The target is the GXWXG protein from Candidatus Kentron sp. FW: MSEKSVANFIEKCLSGDARQEDIDDFVEQWHEGDGGLPLNEYLGMTETEYSLWVTNPETLSIVIDNHRMVRSTIPRPPVSAIEGKGLRVAV

The starting antibody Fv, numbered sequentially along each chain, is: VH: DVQLQESGPSLVKPSQTLSLTCSVTGDSVTSKAWSWIRKFPGNRLEYMGFVSRSGSTLYNPSLKSRISITRDTSKNQYYLDLNSVTTEDTATYYCANGLLYYWGQGTLVTVSA VL: DIVLTQSPATLSVTPGNSVSLSCRASQSISFGLHWYQQKSHESPRLLIKYTSQLESGIPSRFSGSGSGTDFTLSINSVETEDFGMYFCQQLYKRPYTFGGGTKLEIK

Every structure and effect described here comes from computational prediction, with no experimental measurement.

The first variant, light Lys49→Thr, is predicted to bind worse than the starting design, which serves as the reference. Lys49 is a framework residue that forms a salt bridge with target Asp24. Threonine is short and uncharged, so losing that pairing is a likely cause, although the variant has no reliable pose to inspect.

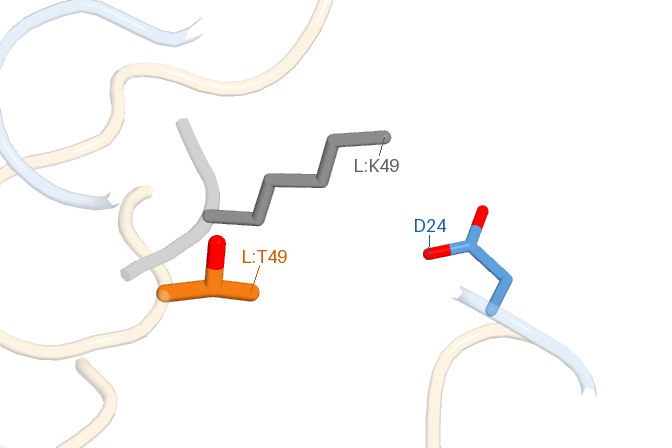
Light Lys49→Thr beside target Asp24, with the old side chain in gray, the new one in orange and the target in blue. Only one of the repeated predictions is pictured each time, with dashes for its possible hydrogen bonds; the discussion ignores those that don't recur across predictions.

Combining heavy Arg53→Val, Leu99→Pro and Tyr101→Leu is expected to reduce affinity. In the reference, Arg53 in CDR-H2 forms salt bridges with target Asp25 and Glu28. In CDR-H3, Leu99 rests against target Asp24, Val27, Glu28 and His31, and Tyr101 hydrogen-bonds to Asp24. The replacements remove a charge and a hydroxyl and constrain a loop backbone, but the complex is uncertain and no single cause can be assigned.

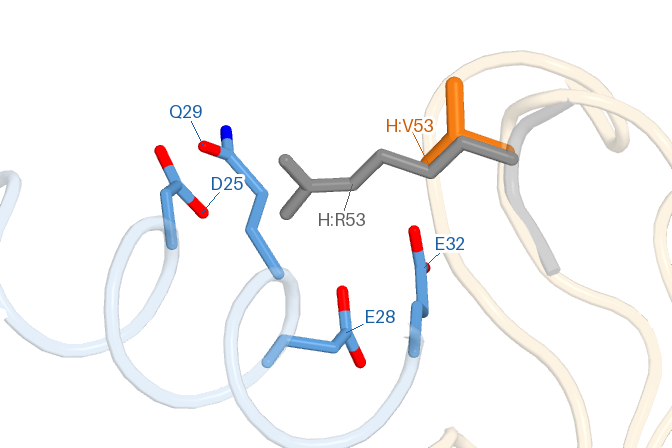
Heavy Arg53→Val near target Asp25, Glu28, Gln29 and Glu32, with the variant laid onto the earlier pose.

Heavy Leu99→Gln on its own is computed to be unfavorable, and its placement on the target is unresolved. Glutamine plausibly gives up leucine's nonpolar contact with target Val27 and His31 without supplying a charge to complement Asp24 and Glu28.

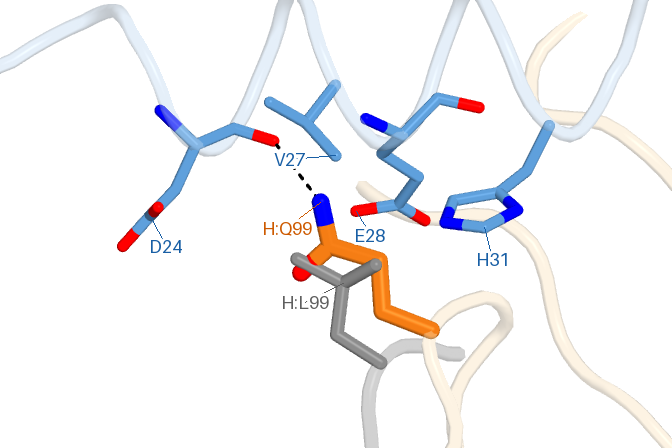
Heavy Leu99→Gln with target Asp24, Val27, Glu28 and His31.

With heavy Arg53→Asn, predicted affinity decreases. No dependable pose emerges, but a short, neutral amide cannot reproduce the salt bridges to target Asp25 and Glu28. This acidic helix appears to favor a long, positive side chain here.

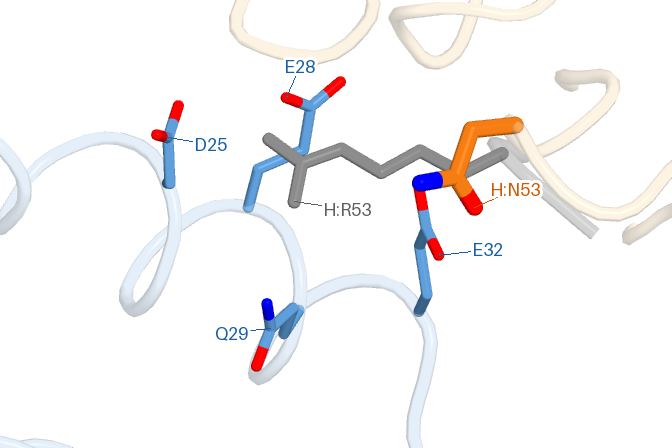
Heavy Arg53→Asn with target Asp25, Glu28, Gln29 and Glu32.

A variant carrying heavy Leu99→Arg, light Gly32→Asp and light Ser52→Val is predicted to bind far better and becomes the reference. Arg99 keeps leucine's contacts with target Val27, Glu28 and His31, while adding salt bridges to Asp24 and Glu28 and a hydrogen bond to the Asp24 backbone. In CDR-L1, Asp32 hydrogen-bonds to target Tyr50, where glycine had no consistent contact. In CDR-L2, Val52 trades serine's hydrogen bond to the target Val54 backbone for packing against Val54 and Thr55.

Elsewhere, light Tyr92 meets target Pro38 and light Arg94 bonds to the target Trp30 backbone, while heavy Ala33 loses its contacts with target Glu28. Any of the three replacements may contribute to the gain.

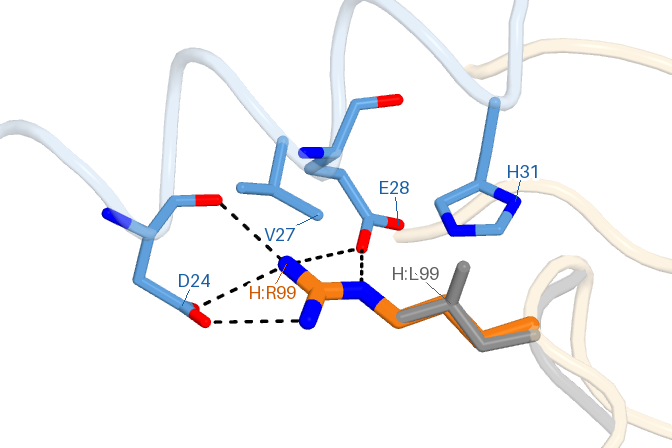
Heavy Leu99→Arg among target Asp24, Val27, Glu28 and His31, with the old binder laid onto the new pose.

For heavy Gly98→Tyr, the predicted effect is strongly negative. This CDR-H3 glycine only grazes target His31, and the variant cannot be placed with confidence. An aromatic ring may crowd the site or distort the loop that presents heavy Arg99.

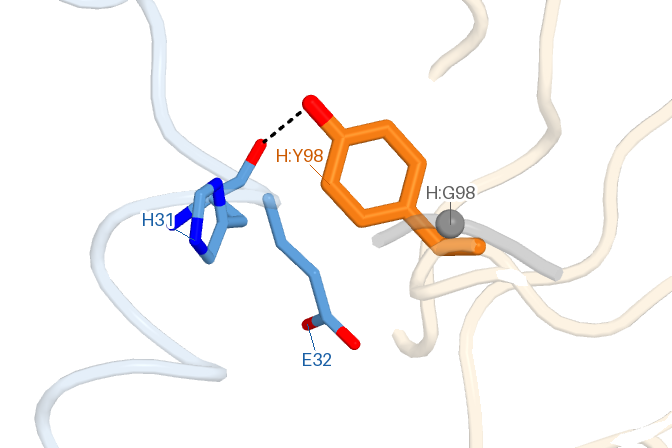
Heavy Gly98→Tyr near target His31 and Glu32.

Heavy Leu58→Ile together with light Tyr50→Met and Gln53→Phe is expected to reduce affinity greatly. In the reference, heavy Leu58 lies at the edge of target Gly33 and Asp34. In CDR-L2, light Tyr50 sits against target Leu39 and Val54, and Gln53 hydrogen-bonds to the Val54 backbone. Losing the ring or the amide could matter, but the pose is unreliable and the three effects cannot be separated.

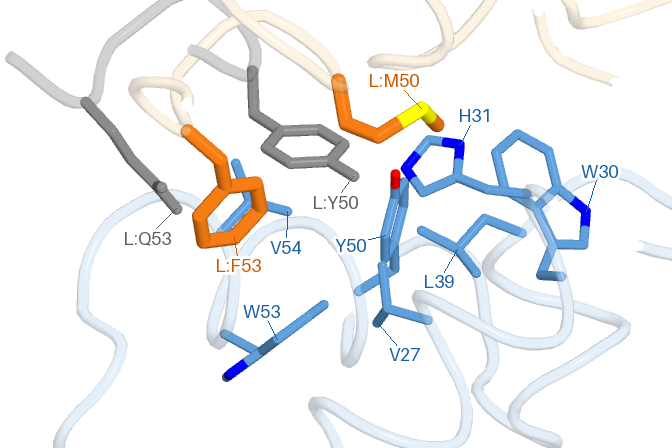
Light Tyr50→Met and Gln53→Phe with target Val27, Trp30, His31, Leu39, Tyr50, Trp53 and Val54.

Light Leu91→Ser is computed to be favorable and is carried forward in the new reference. Both side chains make only marginal contact with target Trp30 and His31 from CDR-L3. However, light Tyr50 gains a hydrogen bond to target His31, while light Asp32 loses its packing against target Tyr50. The benefit may be indirect, with the smaller residue leaving its neighbors room to settle.

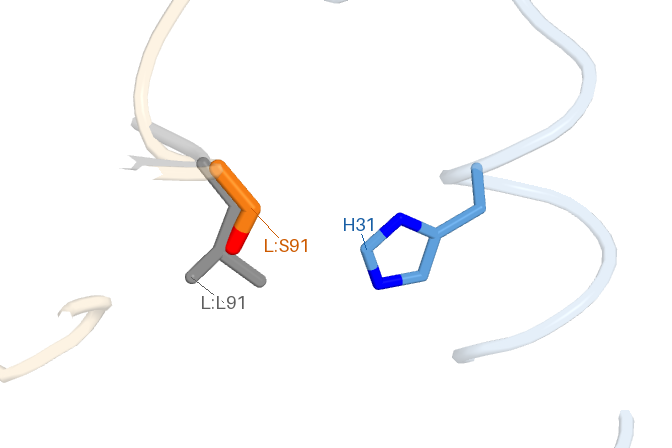
Light Leu91→Ser beside target His31.

Predicted affinity decreases sharply with light Phe31→Asn. This CDR-L1 position still touches target Ser51 and Val54, and asparagine even adds a hydrogen bond to Ser51. Across the interface, though, heavy Arg99 loses its salt bridge to target Asp24 and its contact with Val27, and heavy Ser52 parts from target Glu32. The broad nonpolar ring seems to seat the antibody in a way that a small amide cannot.

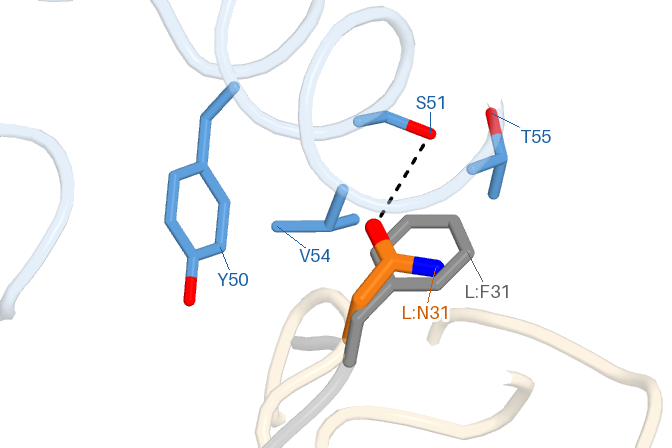
Light Phe31→Asn with target Tyr50, Ser51, Val54 and Thr55.

The light Arg94→Glu variant is predicted to bind much worse, with no trustworthy pose. From CDR-L3, Arg94 hydrogen-bonds to the backbone of target Trp30, His31 and Gly33, and lies against Trp30 and Asp34. Glutamate cannot donate hydrogen bonds to backbone carbonyls at this helix end, and its charge may also be repelled by Asp34.

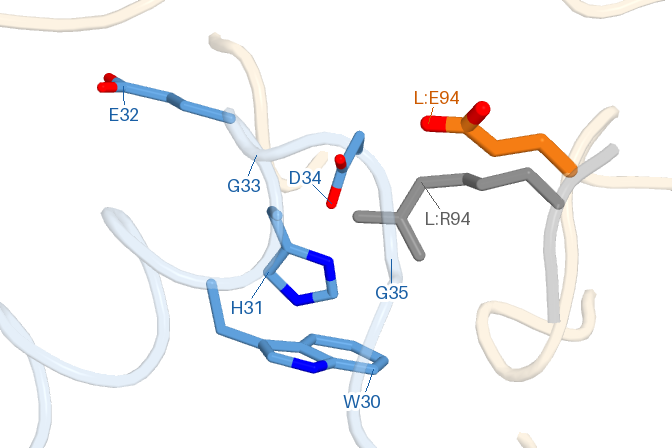
Light Arg94→Glu with the target segment from Trp30 to Gly35.

The combination of heavy Phe50→Tyr, heavy Arg99→Lys and light Tyr92→Phe is computed to be highly unfavorable. Heavy Tyr50, in CDR-H2, stays against target Glu32 and adds hydrogen bonds to the Glu32 and Gly33 backbone. Light Phe92 preserves the contact with target Pro38. Lys99 keeps the salt bridge to target Glu28 and touches His31, but loses Asp24 and Val27. Lysine's narrower bonding capacity is a plausible cause, though this variant does not isolate it.

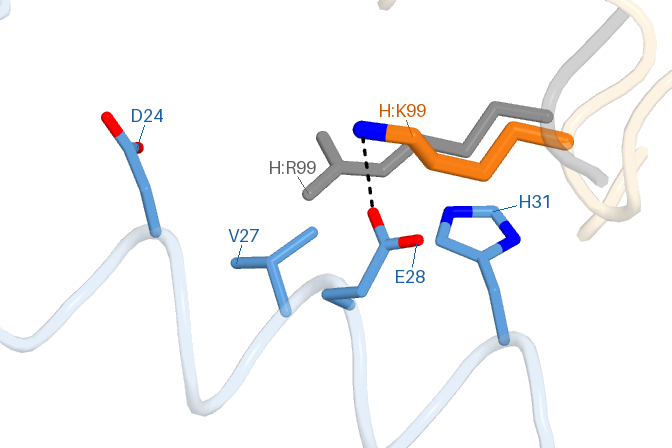
Heavy Arg99→Lys with target Asp24, Val27, Glu28 and His31.

Light Tyr96→Trp has a negative predicted effect. At this CDR-L3 position, a hydrogen bond to target His31 gives way to packing against it. Nearby, light Arg94 loses its contacts with target Trp30 and its bond to the Gly33 backbone, suggesting that the larger ring disturbs its neighbor.

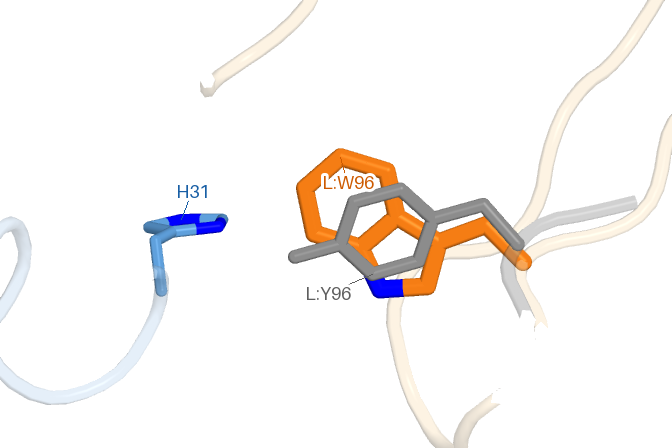
Light Tyr96→Trp beside target His31.

Heavy Arg99→Asp is expected to reduce affinity substantially. Of arginine's contacts, only the one with target His31 survives. A short, negative side chain cannot pair with target Asp24 and Glu28 and probably repels them. As a single replacement, it supports a major role for Arg99 in the reference.

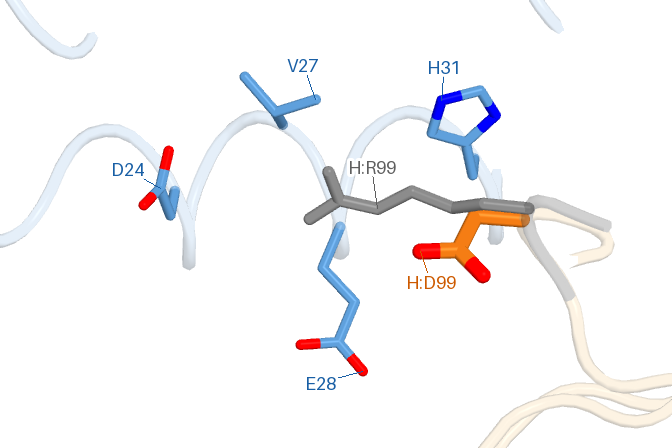
Heavy Arg99→Asp with target Asp24, Val27, Glu28 and His31.

With light Arg94→Leu, predicted affinity decreases markedly and the binding geometry is again uncertain. Leucine is neutral, so charge repulsion alone cannot account for the results at this position. Like glutamate, it lacks arginine's positive charge and its hydrogen bond donors for the target backbone, which is the likelier explanation.

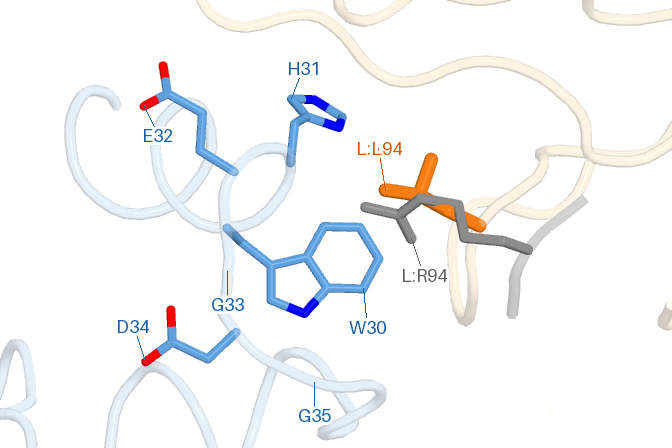
Light Arg94→Leu with the target segment from Trp30 to Gly35.

A variant with heavy Phe50→Ser, heavy Arg99→Asn and light Ser91→Leu is predicted to bind far worse. Heavy Ser50 no longer reaches target Glu32, and Asn99 touches only target His31, leaving both salt bridges broken. The restored Leu91 presses against target Trp30 and His31, while light Tyr50 loses its hydrogen bond to His31. Each replacement could contribute to the decline.

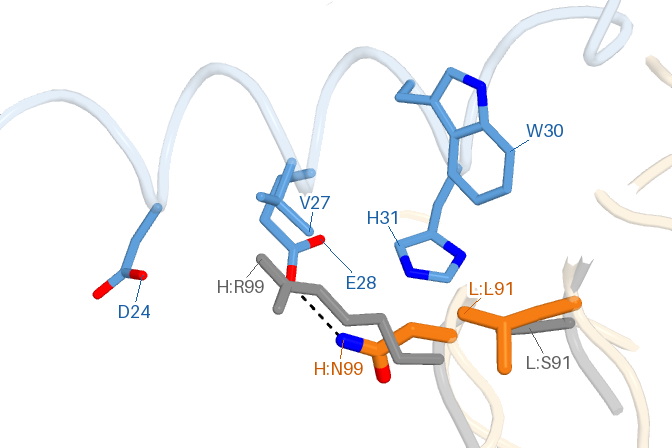
Heavy Arg99→Asn and light Ser91→Leu with target Asp24, Val27, Glu28, Trp30 and His31.

Light Tyr96→Phe is expected to enhance affinity and becomes the reference. The ring loses its hydrogen bond to target His31 but nestles against both Trp30 and His31. Light Tyr50 also loses its bond to His31, while light Asp32 regains packing against target Tyr50. Light Arg94 lets go of target Trp30 but keeps the Gly33 bond that it lost with tryptophan at position 96. A compact, nonpolar ring appears to fit this site better than a hydroxylated or larger one.

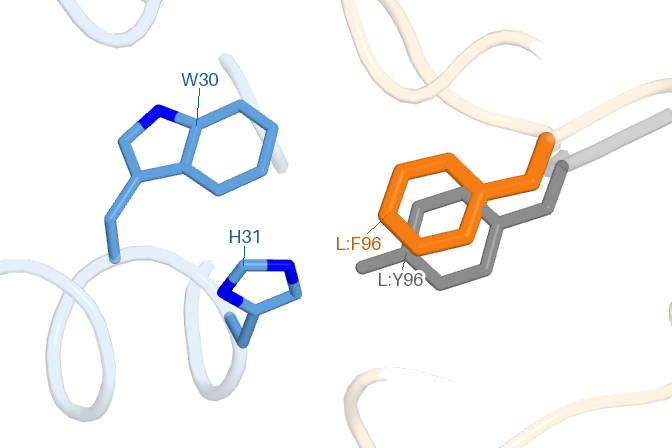
Light Tyr96→Phe with target Trp30 and His31.

The best design overall carries heavy Leu99→Arg and light Gly32→Asp, Ser52→Val, Leu91→Ser and Tyr96→Phe. It has a confidently modelled interface and is predicted to bind far better than the starting design.

Its sequence is: VH: DVQLQESGPSLVKPSQTLSLTCSVTGDSVTSKAWSWIRKFPGNRLEYMGFVSRSGSTLYNPSLKSRISITRDTSKNQYYLDLNSVTTEDTATYYCANGRLYYWGQGTLVTVSA VL: DIVLTQSPATLSVTPGNSVSLSCRASQSISFDLHWYQQKSHESPRLLIKYTVQLESGIPSRFSGSGSGTDFTLSINSVETEDFGMYFCQQSYKRPFTFGGGTKLEIK

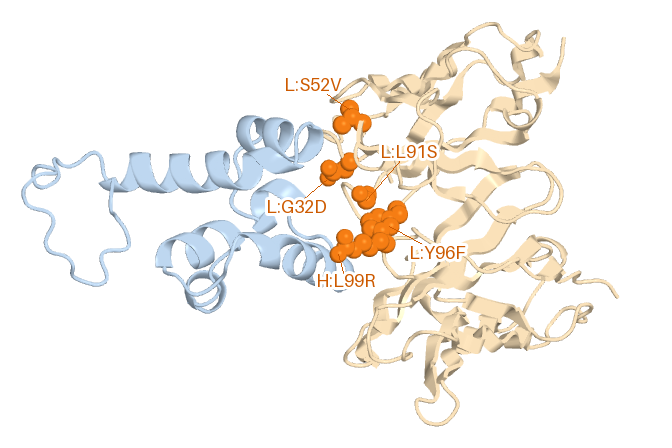
The final complex, with the target in pale blue, the binder in pale orange and the side chains that differ from the start as orange spheres.

Against this target, the predictions favor long, positive side chains along the acidic helix. Heavy Arg99 pairs with target Asp24 and Glu28, and heavy Arg53 with target Asp25 and Glu32 in the final model. Light Arg94 supplies hydrogen bonds to the target His31 and Gly33 backbone. Light Lys49 is also preferred to threonine in the starting design, although its salt bridge is absent from the final model.

Around target Trp30 and His31, the favored fit is phenylalanine at light 96, a small serine at light 91 and glycine at heavy 98. Target Ser51 and Val54 suit the aromatic ring of light Phe31. Light Asp32 and Val52 complement target Tyr50 and Thr55, though neither was tested alone. The predictions argue against neutral or acidic replacements for the three arginines, extra bulk near target His31, and trading aromatic packing for a hydrogen bond at light 31.